Engineer: The problem at this site is a mixed surface. The target offers greasy leucine, valine and phenylalanine side chains, but arginines, glutamates and threonines sit among them. A binder has to fill the greasy parts without stranding its own charges or ignoring the target's. The target is an addiction module antitoxin from Actinomycetes, possibly only one domain of it, and the binder is a 63-residue minibinder that uses two helices.

Target sequence: MSSTYRTVFRPEAQAELRKAPRDMALRILVKLTERETDPLGYNTTALVSQPDRRRLRVGDYRVIYTIDEGELTVWVVRVGHRSTVYDT

Starting binder: NLSPSERDDLRLRRALRAIVRAYRRYERGGRSPADARRLRRLVDRAFEIMRRAGERLEREAAQ

Predicted complex (target, then binder):
């Protein structure tokens, strides 16, 4: 029995996604939408310092999101190159 | 009865789901030029939805 989540982008994440190369943005969009049935999937990890946040790896990019189980919503908080997501 | 923000969220969600369906068709169909064109149009629509939503937020922050 699996739940189906919806994906919602916070404003900052939308802006970051728009700055990414177009092919990378497509890959990110596809992989995020696929996570709607498995938001804790194999290629994601919980952040140690913020355990309610998860990180999805897409090539050299990272997507930081939270999961709201009550609303069945994946909230995308950050999108960025692996070097900028950790430094900020 | 949806707020502007809720309408933008719904539009984006629908656009993302269409992209995933088109991407799966593109991959399964041998990456045909017709499927590639459809996929590109859907991605462009998703970016336009994001752009308009960002402009609204900027206007609201300036008020």

Analyst: One caution applies throughout: the structures and the effects of every change are computed, and no experiment has tested them. In the starting model, helix 1 of the binder places Leu12, Leu16, Val20 and Tyr23 against the target, and helix 2 adds Leu39, Asp44, Phe47 and Met50.

Engineer: Start with helix 2. After M50I, does predicted binding to the target go down?

Analyst: No, it is predicted to go up, so M50I joins the parent. Met50 rests against the target's Leu17. Ile50 instead meets the target's Phe9 and Gln14, and the binder's backbone there hydrogen-bonds to Gln14. One likely reason is that isoleucine is stiffer than methionine and gives up less freedom when buried.

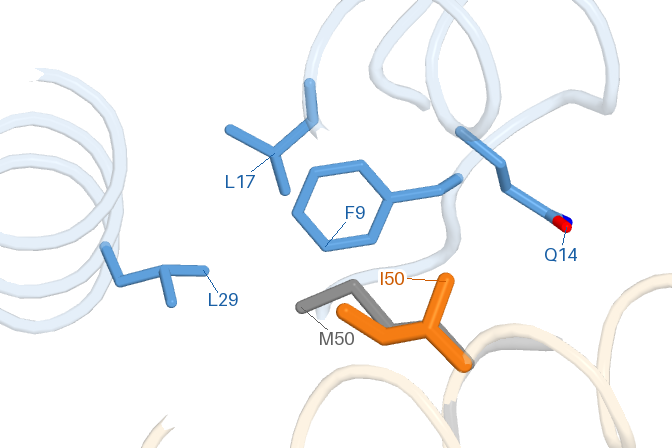
Close-up of M50I, with the old side chain gray, the new one orange and target residues Phe9, Gln14, Leu17 and Leu29 blue; the old binder is laid onto the new pose. Only one of the repeated predictions is pictured each time, with dashes for its possible hydrogen bonds; the text counts only contacts that most of the models share.

Engineer: I only have budget for variants that improve binding. Does F47L, one turn earlier on helix 2, qualify?

Analyst: It qualifies; predicted binding rises by a large margin, and Leu47 enters the parent. Phe47 lies against the target's Leu17 and Arg18, while Leu47 keeps Leu17 and trades Arg18 for Arg22. The gain comes even though Leu57 and Glu58 of the binder lose contacts with the target's Trp75 and Pro11. Perhaps a smaller, non-aromatic side chain simply suits the space beside Leu17 better.

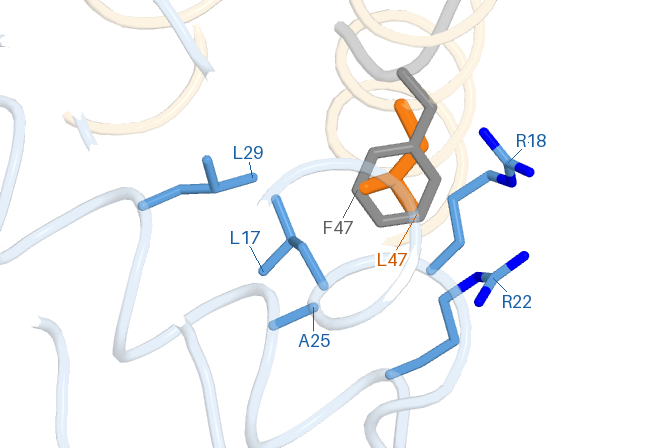
Close-up of F47L with target residues Leu17, Arg18, Arg22, Ala25 and Leu29.

Engineer: Now helix 1. Compare the V20A plus Y23F variant with the parent: which is predicted to bind more tightly?

Analyst: The parent, by a large margin, so neither change is kept. Ala20 still reaches the target's Thr33, as Val20 does, but with less side chain. Phe23 keeps Tyr23's contact with Val30 and loses the one with Leu26. Lost greasy surface probably contributes, but the pair can't say which change costs more.

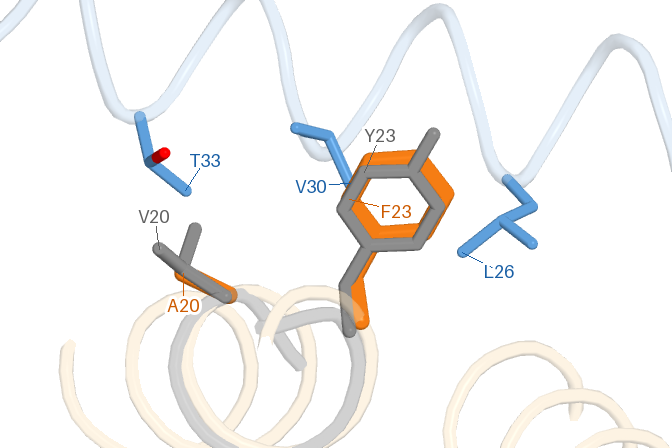
Close-up of V20A and Y23F with target residues Leu26, Val30 and Thr33.

Engineer: Is predicted binding lost with D9F plus R13L, near the start of helix 1?

Analyst: Yes, it declines sharply, and the parent stands. In the parent, Asp9 forms a salt bridge with the target's Arg6, and Arg13 lies at the edge of contact with Thr4 and Glu36. The variant yields no pose reliable enough to read. Phenylalanine can't replace Asp9's negative charge, which may matter, though the two changes aren't separated.

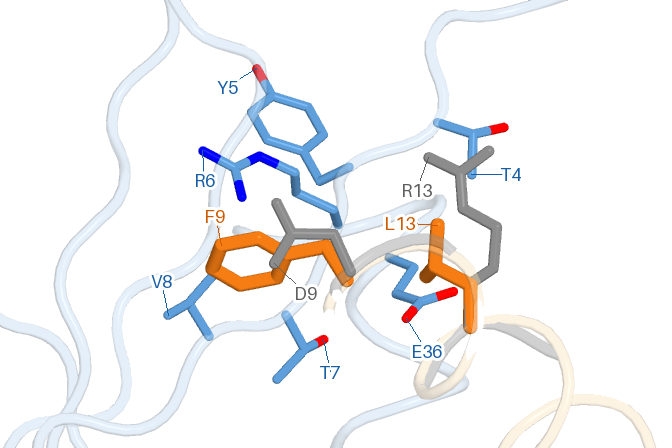
Close-up of D9F and R13L, laid onto the earlier design's pose, with target residues Thr4, Tyr5, Arg6, Thr7, Val8 and Glu36.

Engineer: After L16Q on helix 1 and R51W on helix 2 together, does predicted binding go down?

Analyst: Yes, a long way, and neither is adopted. Leu16 covers the target's Leu29 and Thr33. Gln16 hydrogen-bonds to Thr33 but gives up Leu29. Trp51 gains a firmer hold on the target's Arg18 than Arg51 has, and Glu58 regains Pro11. A polar side chain next to Leu29 is a plausible cost, but this variant alone can't assign the blame.

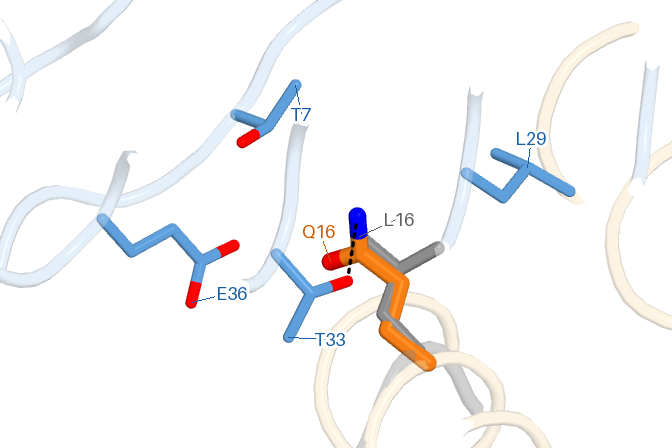
Close-up of L16Q with target residues Thr7, Leu29, Thr33 and Glu36.

Engineer: Then a greasy replacement at the same position. Does L16I qualify as an improvement?

Analyst: It doesn't; predicted binding falls sharply, and Leu16 stays. The model settles on no dependable pose, so there are no new contacts to compare with Leu16's hold on Leu29 and Thr33. Isoleucine is as greasy as leucine but branches closer to the backbone, so shape may be what matters here.

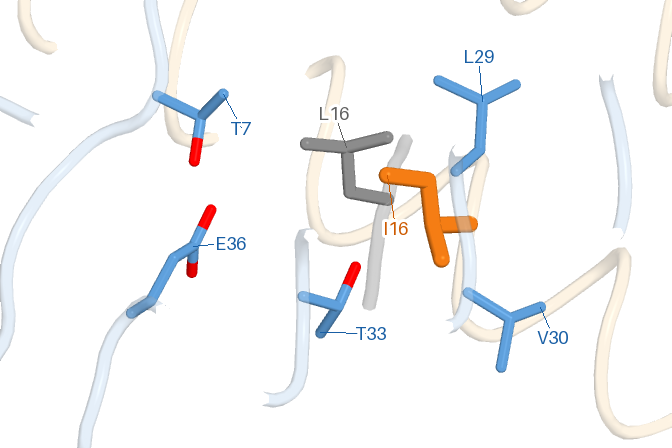
Close-up of L16I with target residues Thr7, Leu29, Val30, Thr33 and Glu36.

Engineer: Compare the D9F plus I50L variant with the parent: which is predicted to bind more tightly?

Analyst: The parent, again by a large margin, and it carries on unchanged. Asp9 has its salt bridge to the target's Arg6, and Ile50 touches Phe9 and Gln14. With both replaced, the pose can't be trusted. Losing the charge at position 9 may hurt, but D9F has arrived with a partner both times, so its own share is unknown.

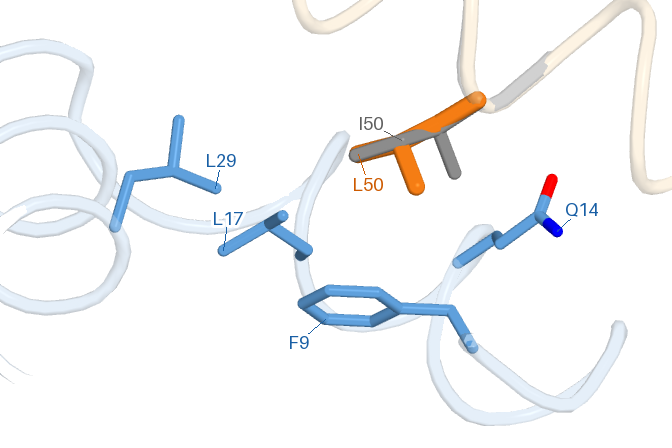
Close-up of I50L with target residues Phe9, Gln14, Leu17 and Leu29.

Engineer: Is predicted binding lost with I50M, now that Leu47 is in place?

Analyst: Yes, heavily, so Ile50 stays. This variant restores the starting residue at position 50, and no clear pose emerges to show where Met50 goes. The result agrees in direction with M50I: isoleucine is favored over methionine, with either Phe47 or Leu47 beside it. Methionine's greater flexibility may again be part of the cost.

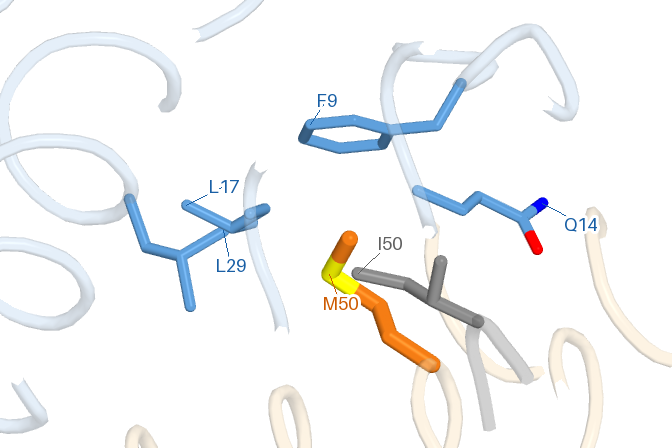
Close-up of I50M with target residues Phe9, Gln14, Leu17 and Leu29.

Engineer: After R13W, on its own this time, does predicted binding go down?

Analyst: Yes, by a large margin, and Arg13 is retained. Arg13 makes only light contact with the target's Thr4 and Glu36; Trp13 keeps a light touch on Glu36 alone. Elsewhere, Arg40 moves against the target's Arg22, and Gly54's backbone hydrogen-bonds to Gln14. Tryptophan lacks the positive charge that could favor Glu36, though such slight contacts hardly account for so large a drop.

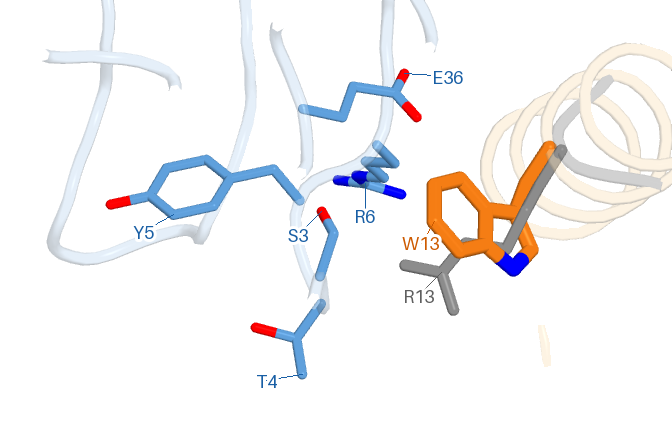
Close-up of R13W with target residues Ser3, Thr4, Tyr5, Arg6 and Glu36.

Engineer: R51W came with L16Q before. Does it qualify alone?

Analyst: It doesn't; predicted binding goes down, plainly but less drastically than in the pair, and Arg51 remains. Trp51 covers the target's Arg18, where Arg51 only grazes Gln14 and Arg18. The added contact doesn't explain the loss. The comparison does suggest that L16Q adds harm of its own.

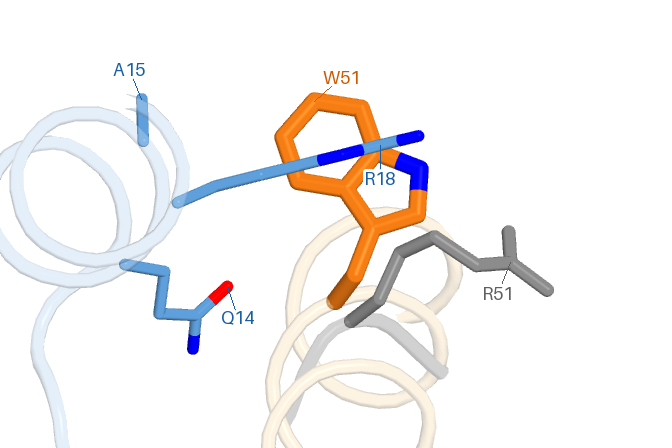
Close-up of R51W with target residues Gln14, Ala15 and Arg18.

Engineer: Compare the R25E variant with the parent: which is predicted to bind more tightly?

Analyst: Neither; they look equivalent, and the parent keeps Arg25. This helix 1 position has no lasting contact with the target before or after the change. Even a full reversal of charge probably matters little at that remove.

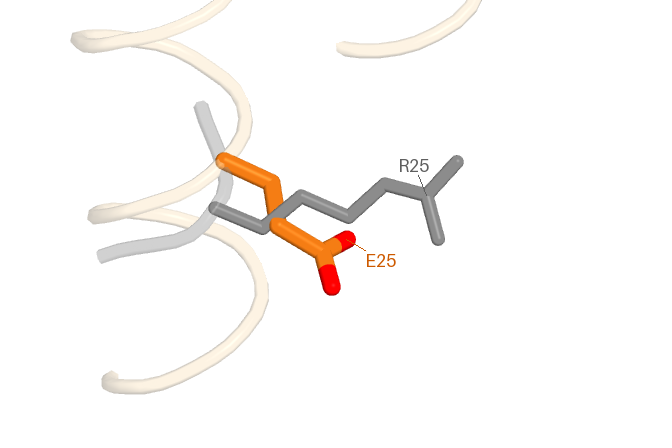
Close-up of R25E, with no target residue close enough to be drawn.

Engineer: Is predicted binding lost with V20L on helix 1 plus L57M near the end of the binder?

Analyst: No, it's gained, and both changes enter the parent. Val20 meets the target's Thr33; Leu20 meets Thr33 and also Glu34. Leu57 has no stable contact, while Met57 just reaches Phe9 and Gln14. The longer side chain at position 20 probably helps by covering more surface, but the two changes were never tested apart.

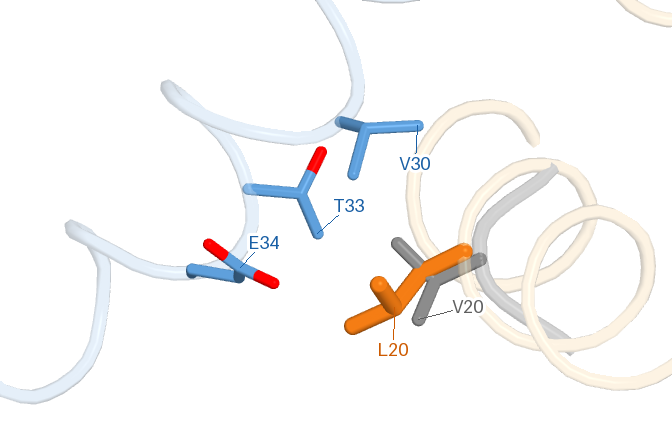
Close-up of V20L with target residues Val30, Thr33 and Glu34.

Engineer: After D44A on helix 2, does predicted binding go down?

Analyst: No, it stays about level, so the parent keeps Asp44. Asp44 pairs with the target's Arg22, and Ala44 only brushes it. Meanwhile the binder's Arg17 forms a salt bridge with the target's Glu36, which may offset the loss.

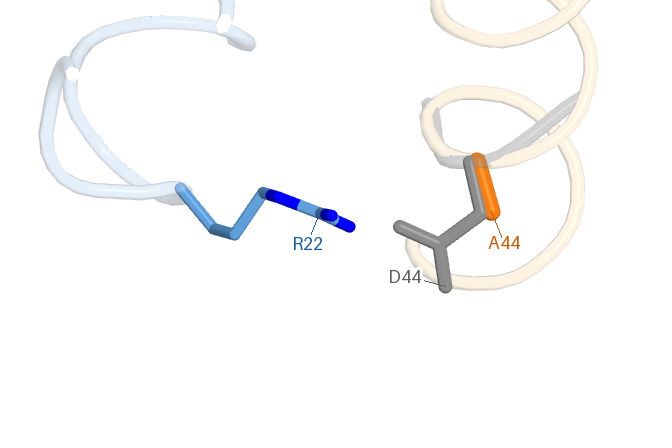
Close-up of D44A with target residue Arg22.

Engineer: Does L47F plus I50M, which returns both positions to their starting residues, qualify?

Analyst: It doesn't; predicted binding goes down plainly, and Leu47 and Ile50 stay. Phe47 reaches the target's Leu17, Arg18 and Ala25, and Met50 touches Phe9, Gln14 and Leu17. Arg17 also pairs with Glu36. So the variant has more contacts yet is expected to bind less well; bulk and flexibility may cost more than those contacts return.

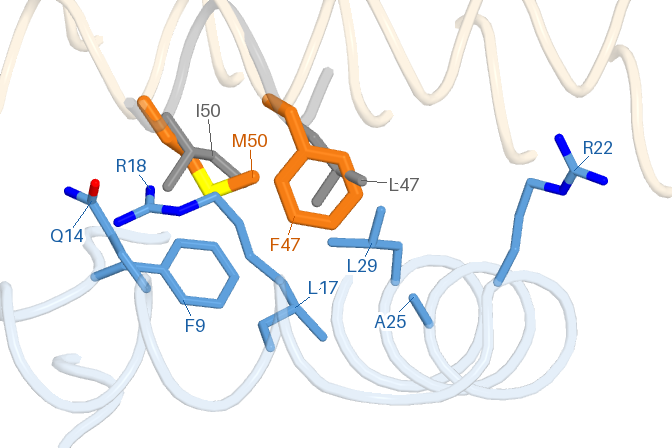
Close-up of L47F and I50M with target residues Phe9, Gln14, Leu17, Arg18, Arg22, Ala25 and Leu29.

Engineer: Compare L16I, retried with Leu20 and Met57 present, with the parent: which is predicted to bind more tightly?

Analyst: The parent, by a large margin, so Leu16 stays. Once more there is no pose firm enough to interpret. The newer neighbors don't rescue isoleucine, which fits the idea that this spot is sensitive to shape as well as greasiness.

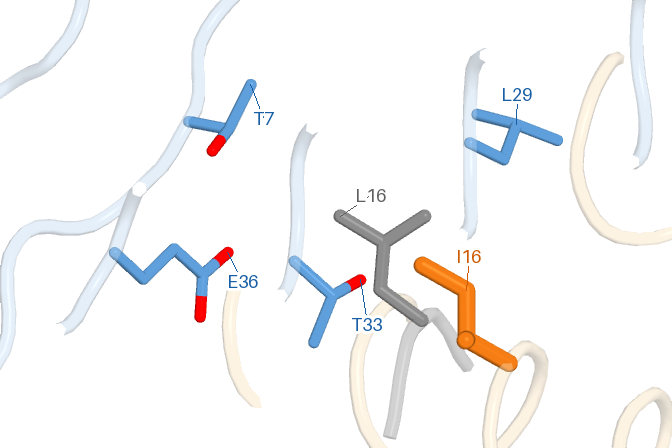
Close-up of L16I in the later parent with target residues Thr7, Leu29, Thr33 and Glu36.

Engineer: Is predicted binding lost with D44E?

Analyst: No, it's preserved at about the same level, and Asp44 is kept. Glu44 holds the salt bridge with the target's Arg22 and also lies against it. Both acids carry the same charge, which probably explains the even result.

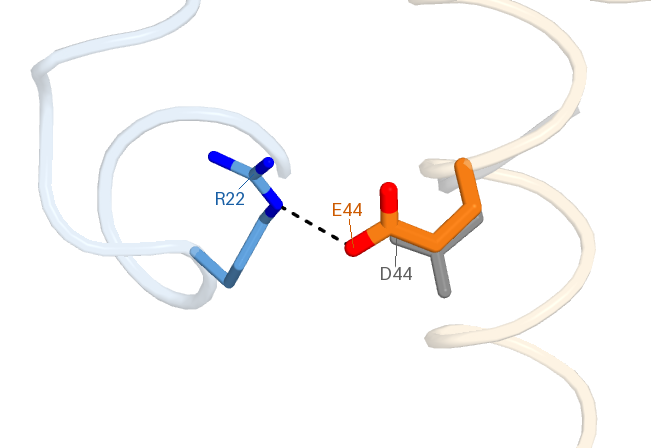
Close-up of D44E with target residue Arg22.

Engineer: Which design stands at the end?

Analyst: The parent carrying M50I, F47L, V20L and L57M, predicted to bind far better than the start.

Final binder: NLSPSERDDLRLRRALRAILRAYRRYERGGRSPADARRLRRLVDRALEIIRRAGERMEREAAQ

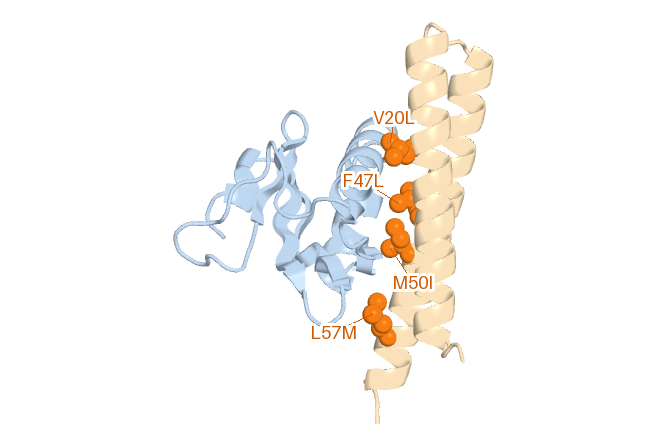
The whole final complex, with the target pale blue, the binder pale orange and the side chains that differ from the start shown as orange spheres.

Engineer: So what does this target want from a binder?

Analyst: The predictions favor a greasy core of specific shapes. Position 16 wants leucine against the target's Leu29 and Thr33; isoleucine fails there twice, and glutamine looks poor too. Position 47 favors leucine over phenylalanine beside Leu17, and position 50 favors isoleucine over methionine near Phe9 and Gln14. Leucine at 50 was tried only alongside D9F, so it remains unresolved.

Engineer: And around that core?

Analyst: Position 20 seems to reward a longer greasy side chain near Thr33 and Glu34, and Tyr23 is worth keeping against Leu26 and Val30, though the evidence for both comes from paired changes. Keep Asp9 opposite Arg6, with the same doubt. Keep Arg13, and avoid tryptophan there and at 51. Position 44 tolerates aspartate, glutamate or alanine, so its salt bridge to Arg22 looks optional, and position 25 looks free to vary. Above all, don't just count contacts: a bigger side chain can touch more of this target and still be predicted to bind less well.